Researcher: The target is a Saposin B-type domain-containing protein from Cuerna arida, possibly just one domain of it.

Target sequence: MASWTFFVGILLIVSAQRWAEADNLVNLSQEILKKLKTLDAEIANGLGDEKCKSGVKTHADWLKKEVDVCLKAKRAEIRSACEQELAKYPAMIDNFVDTLQRGCRGY

Starting nanobody, numbered sequentially along its chain: EVQLVESGGGLVRAGGSLRLSCAASLRLSDDEPHYIGWFRQDPGKEREFVAAINNFFGTTSYPDSVKGRFTISKDNARNAVYLQMNNLKPEDTAVYYCAVAKRFARLLDGVDYWGQGTQVTVSS

Modelled complex:
């Protein structure tokens, strides 16, 4: 039976492979991609009209592409700037989820 | 092709303010988010990122060297972007360039459109 301590130990092992790469960008990108997966599910199951769902989907896909481009950037300056920019995405995605859960009222 | 025209540069004393404008010759597409930004270049150095705004989400980004002193904003009606520069220092002396890119990383690496630049000189 897996314990919370066991899961923490596994995460530390997986994330230790390269601490120069264990920067905020990689961890932030994984958080964003997980939230985008949740948002995709909300789009599929949400009660909002098709215009709202389509608009949210377009912007979710754009955010996903931003993560991909940032993770592929090689220059440290670009990666650091990406980290700062992507830090804003979790709140933006949460707002999209909330919009869909409210049936797109105010969208 | 899109042409970007910067204006508002000039000579100003330290502590003063300037507002730079960047106007596009053609309206940029509103269909997808993109970034509009400002860079500056000291003689003999590479261009330095100064500010960016996302046209759709309105999010802004600044390096620590200008955060709190510089503000980027957008006027969709005029298809223009502004850089308000306050509390200017001699270290802010540079040629300032407007830039457009479809992706944030490309704003720093593979800009789609550059302006010609406008000189800003801050005297002691």
């Amino acid at each position: 039976m897996a314990s919370w301590t066991f899961f923490v130990g596994i995460l530390l092992i997986v994330s230790a492979q390269r601490w120069a790469e264990a920067d905020n960008l990689v961890n932030l990108s994984q958080e964003i991609l997980k939230k985008l997966k949740t948002l995709d599910a909300e789009i599929a199951n949400g009660l909002g009209d098709e215009k709202c769902k389509s608009g949210v989907k377009t912007h979710a896909d754009w955010l996903k592409k931003e993560v991909d481009v940032c993770l592929k950037a090689k220059r440290a300056e670009i990666r650091s700037a990406c980290e700062q920019e992507l830090a804003k995405y979790p709140a933006m995605i949460d707002n999209f989820v909330d919009t869909l859960q409210r049936g797109c009222r105010g969208y | 092709e899109v042409q970007l025209v910067e204006s508002g540069g000039g000579l100003v004393r330290a502590g003063g303010s300037l507002r730079l404008s960047c106007a596009a010759s053609l309206r940029l597409s509103d269909d997808e988010p993109h970034y509009i930004g400002w860079f500056r270049q000291d003689p003999g150095k590479e261009r330095e990122f100064v500010a960016a705004i996302n046209n759709f989400f309105g999010t802004t980004s600044y390096p620590d060297s200008v955060k709190g002193r510089f503000t980027i904003s957008k006027d969709n009606a005029r298809n223009a972007v502004y850089l308000q520069m306050n509390n200017l220092k001699p270290e802010d002396t540079a040629v300032y360039y407007c830039a457009v890119a479809k992706r944030f990383a490309r704003l720093l690496d593979g800009v789609d459109y550059w302006g010609q630049g406008t000189q800003v000189t801050v005297s002691s």

Modeller: All the structures and binding changes here are computational predictions rather than observations.

Researcher: What happens with Phe56→His + Ala105→Ile in the binder?

Modeller: The pair is predicted to impair binding, so the starting design remains the incumbent. Phe56 in CDR2 originally rests against target His59, and Ala105 in CDR3 grazes target Val69, Ile78 and Cys82. Histidine is more polar and isoleucine bulkier, but the variant has no reliable pose to show whether either matters.

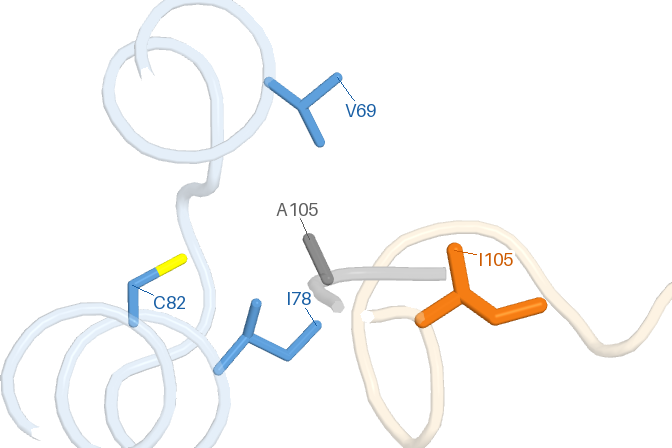
Ala105→Ile near target Val69, Ile78 and Cys82, with the old side chain gray, the new one orange and target residues blue. In every panel, a dashed line is a polar contact in that particular model; the discussion ignores those that don't recur across predictions.

Researcher: How about Tyr35→Leu + Ser61→Phe + Phe104→Leu?

Modeller: The modelled interface deteriorates, and the binder's placement becomes uncertain. In the incumbent, CDR1's Tyr35 lies against target Trp62 and hydrogen-bonds to Glu85, while CDR2's Ser61 bonds to target Glu85 and Lys88. CDR3's Phe104 covers target Ala81, Cys82 and Glu85. Removing two hydroxyls that serve Glu85 could be costly, though the three mutations cannot be judged separately.

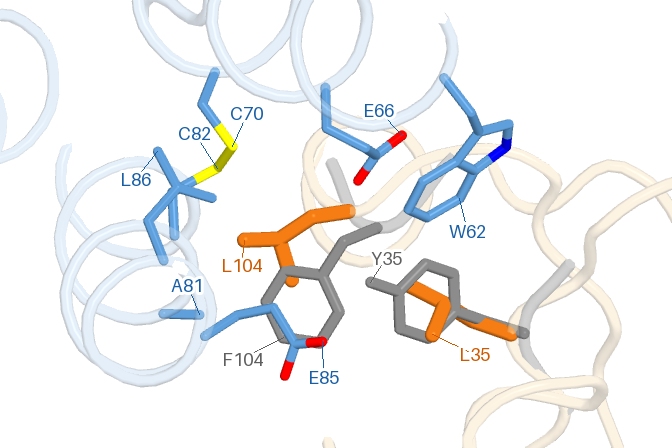
Phe104→Leu and Tyr35→Leu, overlaid on the incumbent's pose, with target residues including Trp62, Ala81, Cys82 and Glu85.

Researcher: And Pro33→Phe by itself?

Modeller: It is predicted to be damaging. Pro33 in CDR1 sits against target Trp62 and hydrogen-bonds to it through the backbone. Phenylalanine might fit less well or alter the loop's shape, but without a dependable pose that is conjecture.

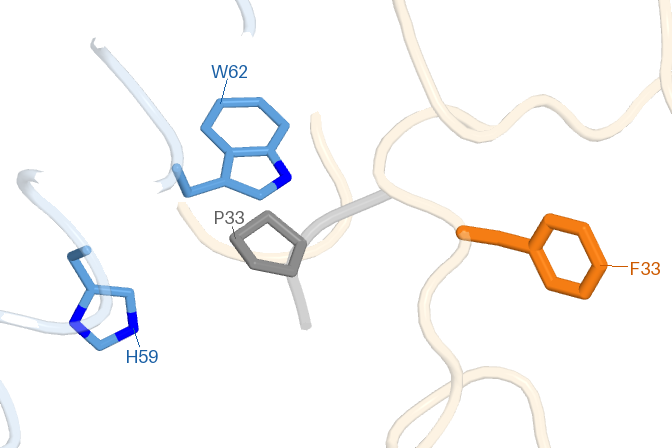
Pro33→Phe, overlaid on the incumbent's pose, beside target His59 and Trp62.

Researcher: What does Lys102→Gly + Phe104→Gln do in CDR3?

Modeller: It is predicted to diminish binding. Lys102 only brushes target Trp62 and Glu66, whereas Phe104 is well engaged around target Ala81 and Cys82. Polar glutamine may suit that nonpolar patch poorly, and glycine could loosen the loop. The new contacts are too uncertain to test either idea.

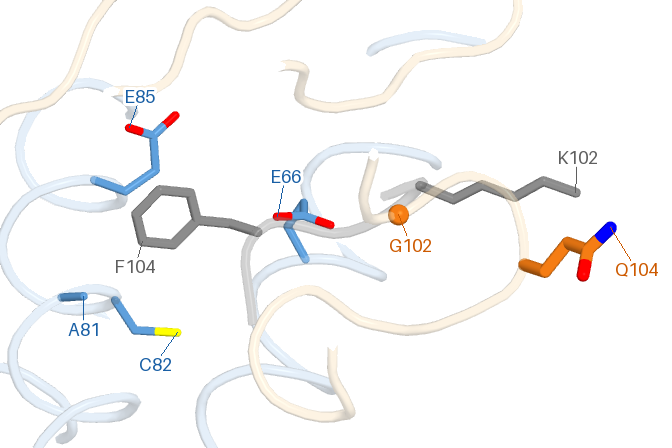
Phe104→Gln and Lys102→Gly, overlaid on the incumbent's pose, with target Glu66, Ala81, Cys82 and Glu85.

Researcher: What about Phe56→Tyr + Phe57→Ile + Ser61→Gly in CDR2?

Modeller: The modelled interface deteriorates, with no trustworthy arrangement for the complex. Beside Phe56's single partner, target His59, Phe57 reaches target His59, Trp62, Leu63, Met92 and Phe96. Isoleucine may be too short for that largely hydrophobic surface, and glycine cannot make Ser61's side-chain hydrogen bonds. Either could contribute.

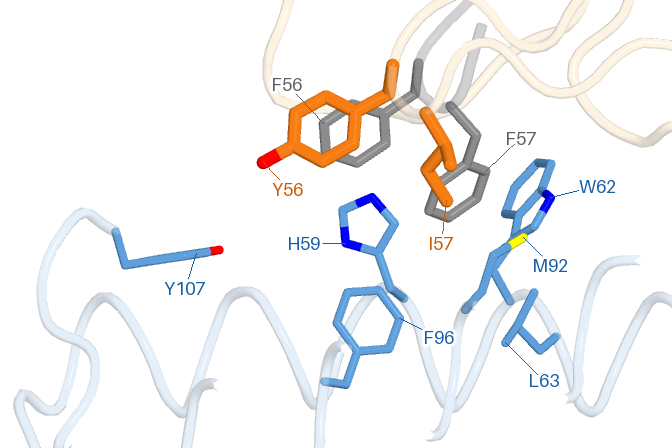
Phe57→Ile and Phe56→Tyr, with target residues including His59, Trp62, Leu63, Met92 and Phe96.

Researcher: How does Lys102→Phe + Asp109→Gly fare?

Modeller: This combination is predicted to impair binding and yields no convincing pose. Both positions are in CDR3, where Lys102 is peripheral and Asp109 leans on target Ile78. Those modest contacts do not explain the result.

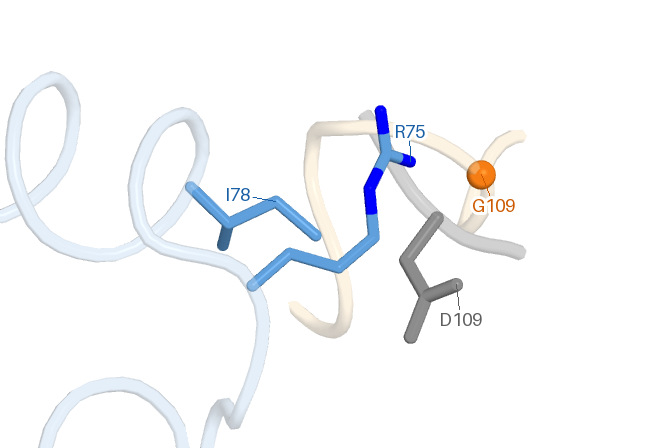
Asp109→Gly, overlaid on the incumbent's pose, near target Arg75 and Ile78.

Researcher: What comes of Leu108→Phe?

Modeller: It is predicted to boost binding greatly, and this variant becomes the incumbent. Leu108 in CDR3 touches target Ile78 and makes a backbone hydrogen bond to target Arg75. Phenylalanine keeps both and extends to target Ala81. The gain belongs to this mutation alone, probably because a broad ring covers more of the helix's nonpolar face.

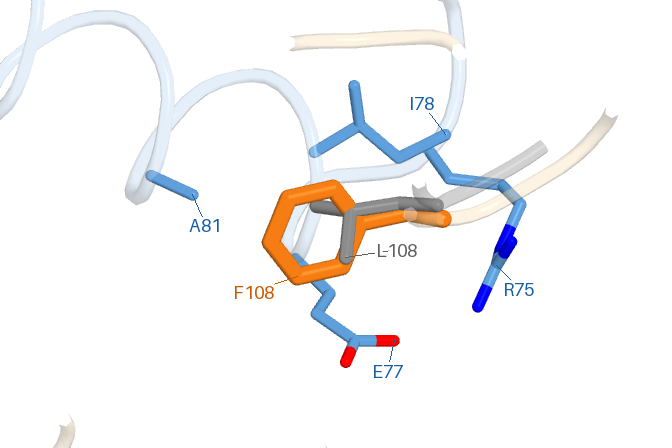
Leu108→Phe with target Arg75, Glu77, Ile78 and Ala81.

Researcher: On that background, what about Phe56→His + Arg103→Leu + Asp109→Asn?

Modeller: The set is predicted to be severely damaging. Arg103 in CDR3 forms a salt bridge with target Glu66, hydrogen-bonds to target Trp62's backbone and lies along Trp62, Lys65, Glu66 and Val69. Leucine loses both polar links and the Trp62 packing. His56 still meets target His59, while Asn109 hardly reaches target Ile78. A new backbone bond from binder Ala105 to Glu66 does not compensate. Shortening residue 103 is a plausible cause, though it is not isolated.

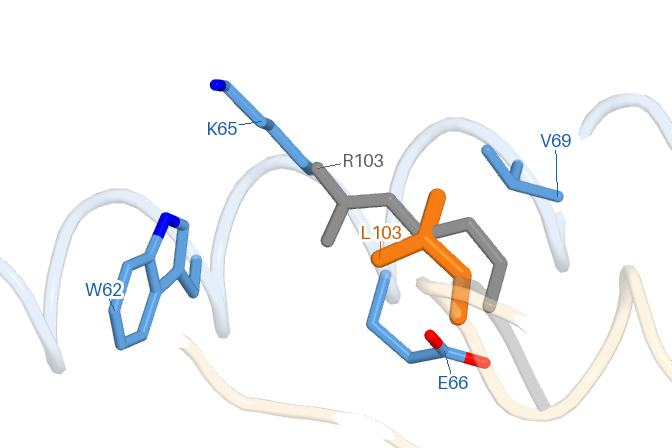
Arg103→Leu with target Trp62, Lys65, Glu66 and Val69.

Researcher: And Tyr35→Phe + Phe57→Tyr + Phe104→Leu?

Modeller: The modelled interface improves, and all three join Phe108 in the incumbent. Phe35 gives up hydrogen bonds to target Glu85 and Tyr89 but stays against Trp62 and Glu85, adding Glu66. Tyr57 gains a hydrogen bond to target His59 while losing touch with Leu63 and Phe96. Leu104 retains the packing on target Ala81, Cys82 and Glu85 and the backbone bond to Glu66.

Elsewhere in the binder, framework Phe49 engages target Glu77 and Ala81, while Pro33 and Thr60 lose backbone bonds. The binder seems to settle a little differently, and no single mutation can take the credit. Leu104 was also in the unfavorable second round, so its company or background evidently matters.

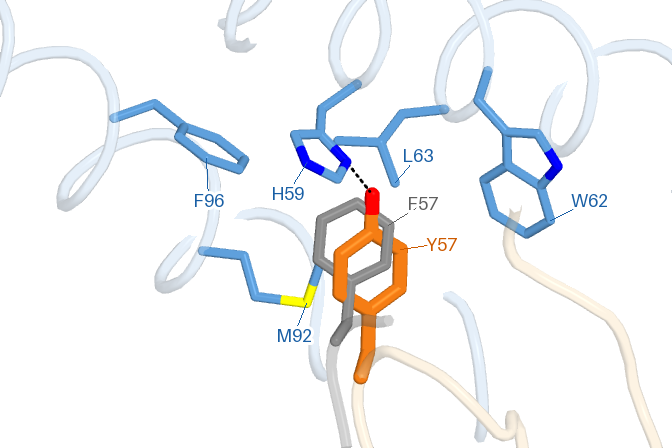
Phe57→Tyr with target His59, Trp62, Leu63, Met92 and Phe96.

Researcher: What is the effect of Phe35→Ile + Ser61→Phe?

Modeller: It is predicted to diminish binding sharply. Ile35 has no lasting contact where the ring met target Trp62, Glu66 and Glu85. Ser61, which now hydrogen-bonds to target Ala81's backbone and touches Gln84, loses both interactions as phenylalanine, lying against Ala81 and Glu85 instead. Binder Phe49 also disengages. As in the second round, an aliphatic residue at 35 arrives with a bulky one at 61, so either could be responsible.

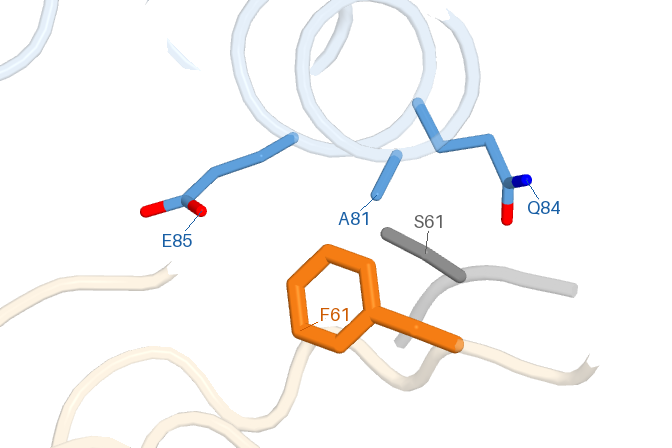
Ser61→Phe with target Ala81, Gln84 and Glu85.

Researcher: What about Ser61→Asp alone?

Modeller: That is predicted to impair binding. Aspartate gains a salt bridge to target Lys88 and a hydrogen bond to Glu85's backbone, but leaves Ala81 and puts its negative charge near Glu85's. Binder Phe49 loses its packing on target Glu77 and Ala81. Repulsion and lost packing probably outweigh the new bonds, so a salt bridge must be judged with its surroundings.

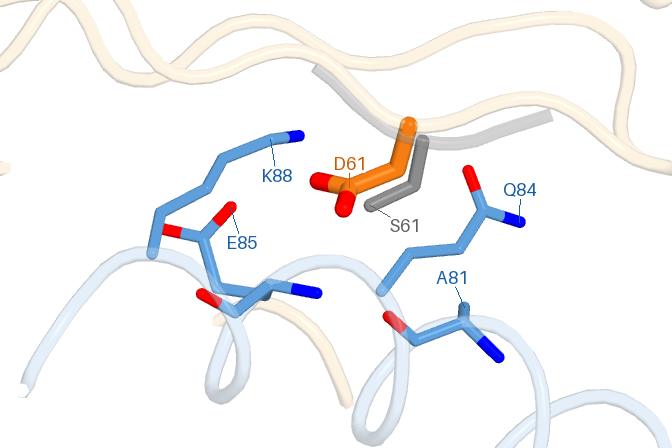
Ser61→Asp with target Ala81, Gln84, Glu85 and Lys88.

Researcher: How does Thr59→Gln + Ala105→Leu turn out?

Modeller: The modelled interface deteriorates substantially. Thr59 in CDR2 hydrogen-bonds to target Glu85 and rests on Lys88. The longer glutamine bonds to target Gln84's backbone instead, still touching Glu85 and Lys88. Leu105 presses on target Val69 and Ile78, which alanine only skimmed, while binder Arg103 loses Val69. The lost Glu85 bond or crowding at 105 may be responsible, and crowding would also fit Ile105 in the first round.

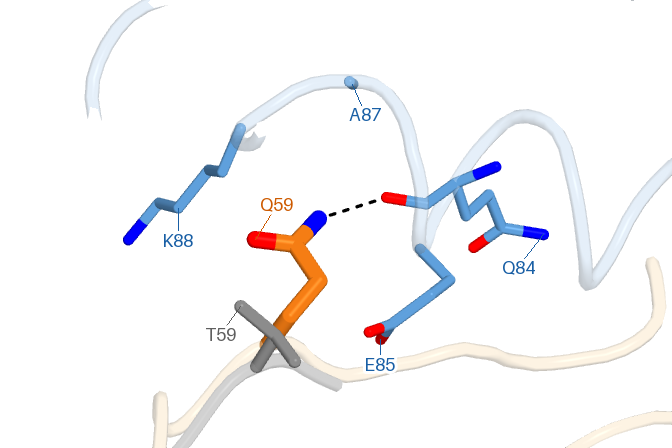
Thr59→Gln with target Gln84, Glu85, Ala87 and Lys88.

Researcher: And Glu32→Arg + Pro33→Phe + Phe56→Val?

Modeller: Together they are predicted to be strongly damaging. In CDR1, Arg32 hydrogen-bonds to target His59, where glutamate had no stable partner, and Phe33 adds His59 to proline's contact with Trp62. Val56 lets go of His59. These contacts hardly explain so large a decline, although Phe33 was also unfavorable alone, which makes it a suspect.

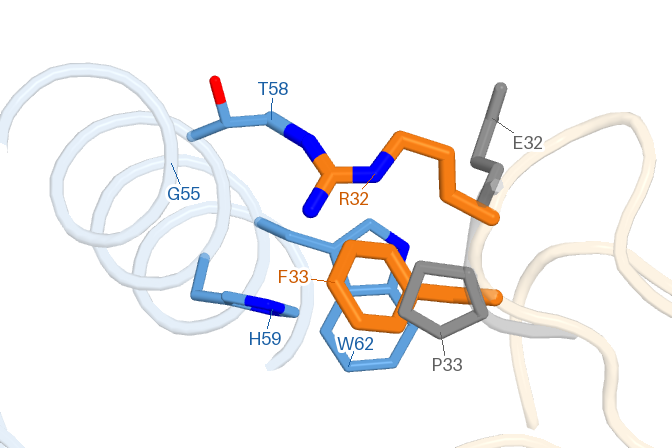
Pro33→Phe and Glu32→Arg with target Gly55, Thr58, His59 and Trp62.

Researcher: What does Asp109→Glu do?

Modeller: It is predicted to be tolerated, and the incumbent stays. By now binder residue 109 has no persistent target contact, and glutamate makes none either. Lengthening an unengaged side chain while keeping its charge presumably changes little.

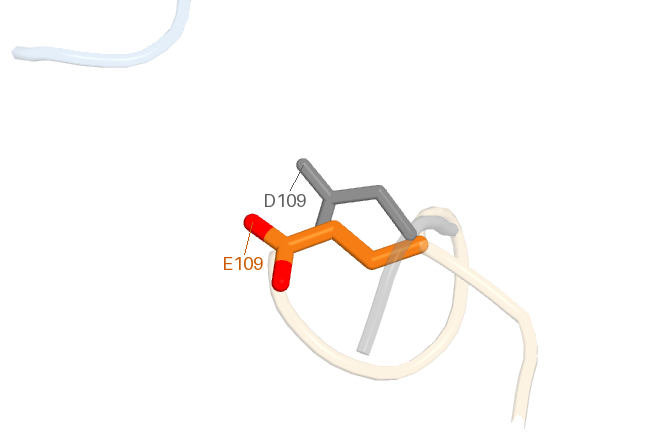
Asp109→Glu, with no target residue close enough to draw.

Researcher: How about Pro33→Lys + Arg103→Tyr?

Modeller: Predicted binding is essentially unchanged, so neither is carried forward. Lys33 keeps target Trp62 and adds a hydrogen bond to His59. Tyr103 gives up the Glu66 salt bridge and the bond to Trp62's backbone, yet lies along target Trp62, Lys65, Glu66 and Val69. Binder Ala105 and Arg106 also reach Val69. Gains may offset losses, but the salt bridge looks replaceable in this combination. Unlike leucine, tyrosine still reaches Trp62.

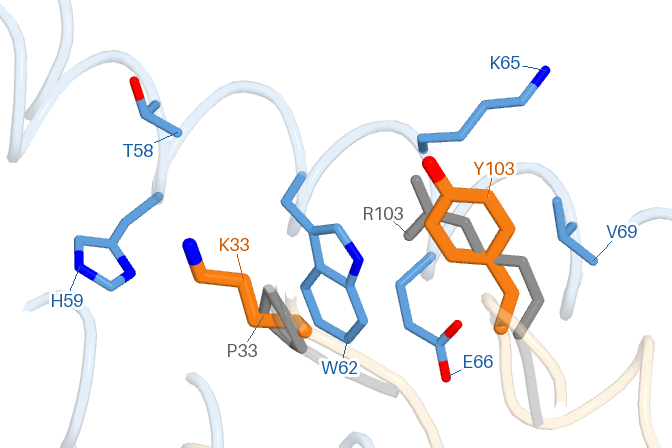
Arg103→Tyr and Pro33→Lys with target residues including His59, Trp62, Lys65, Glu66 and Val69.

Researcher: What happens with Thr60→Phe + Arg106→Lys?

Modeller: The modelled interface holds about level, leaving the incumbent in place. Thr60 in CDR2 only grazes target Gln84 and Glu85, and phenylalanine merely adds a light touch on Lys88. Neither residue at CDR3 position 106 engages the target consistently. Binder Asn54 and Ser61 lose hydrogen bonds to target Glu85 and Ala81, as in the previous round, so those bonds appear dispensable.

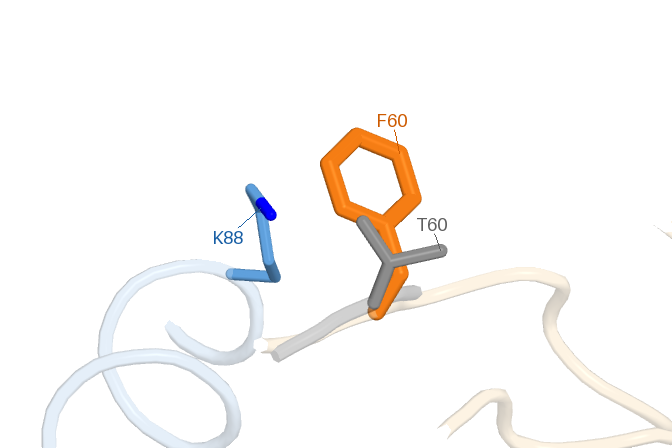
Thr60→Phe beside target Lys88.

Researcher: And Phe56→Val + Phe108→Trp?

Modeller: The pair is predicted to be advantageous, and both enter the incumbent. Trp108 keeps phenylalanine's packing on target Glu77 and Ile78 and adds a hydrogen bond to Glu77, as its ring NH allows. Val56 retains only slight contact with target His59, and binder Arg103 gains packing on Glu66. Tryptophan is the likelier contributor, though untested alone. Val56's presence here suggests that it is not inherently harmful, despite the thirteenth round.

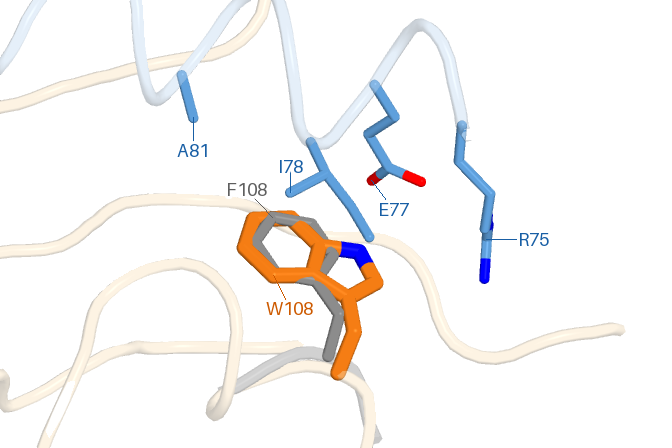
Phe108→Trp with target Arg75, Glu77, Ile78 and Ala81.

Researcher: Which design is best overall?

Modeller: This latest incumbent, carrying Tyr35→Phe + Phe56→Val + Phe57→Tyr + Phe104→Leu + Leu108→Trp. It is predicted to bind far better than the start, with a confidently modelled interface.

Final sequence: EVQLVESGGGLVRAGGSLRLSCAASLRLSDDEPHFIGWFRQDPGKEREFVAAINNVYGTTSYPDSVKGRFTISKDNARNAVYLQMNNLKPEDTAVYYCAVAKRLARLWDGVDYWGQGTQVTVSS

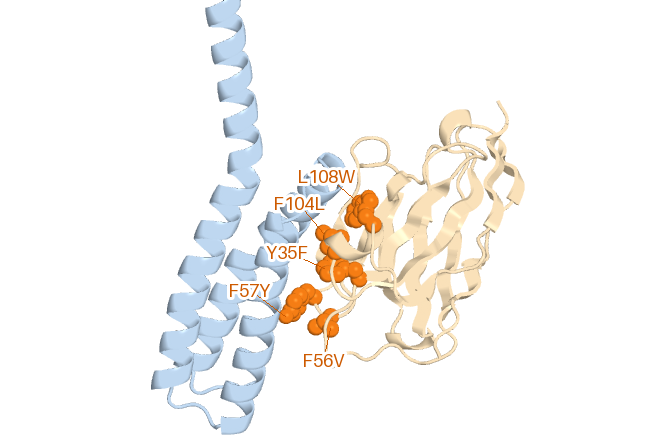
The final complex, with the target pale blue, the binder pale orange and side chains that differ from the start as orange spheres.

Researcher: What does this target want from a binder?

Modeller: The predictions favor broad coverage of its helices. The clearest preference is a large aromatic at binder position 108, against target Glu77 and Ile78, with framework Phe49 also meeting Glu77. Around target Trp62, they favor rings at binder positions 35 and 57, alongside Pro33, with Tyr57 bonding to target His59. Position 103 appears to need a side chain that reaches from target Trp62 to Val69, and arginine also pairs with Glu66. Position 104 suits a hydrophobe over target Ala81 and Cys82. Small, neutral hydroxyl residues fit at 59 and 61, near target Gln84, Glu85 and Lys88.

The predictions argue against phenylalanine at binder position 33 and aspartate at 61. Less certainly, because these come only in combinations, they disfavor aliphatic residues at 35 or 57, leucine at 103, glutamine at 59 or 104, and extra bulk at 61 or 105.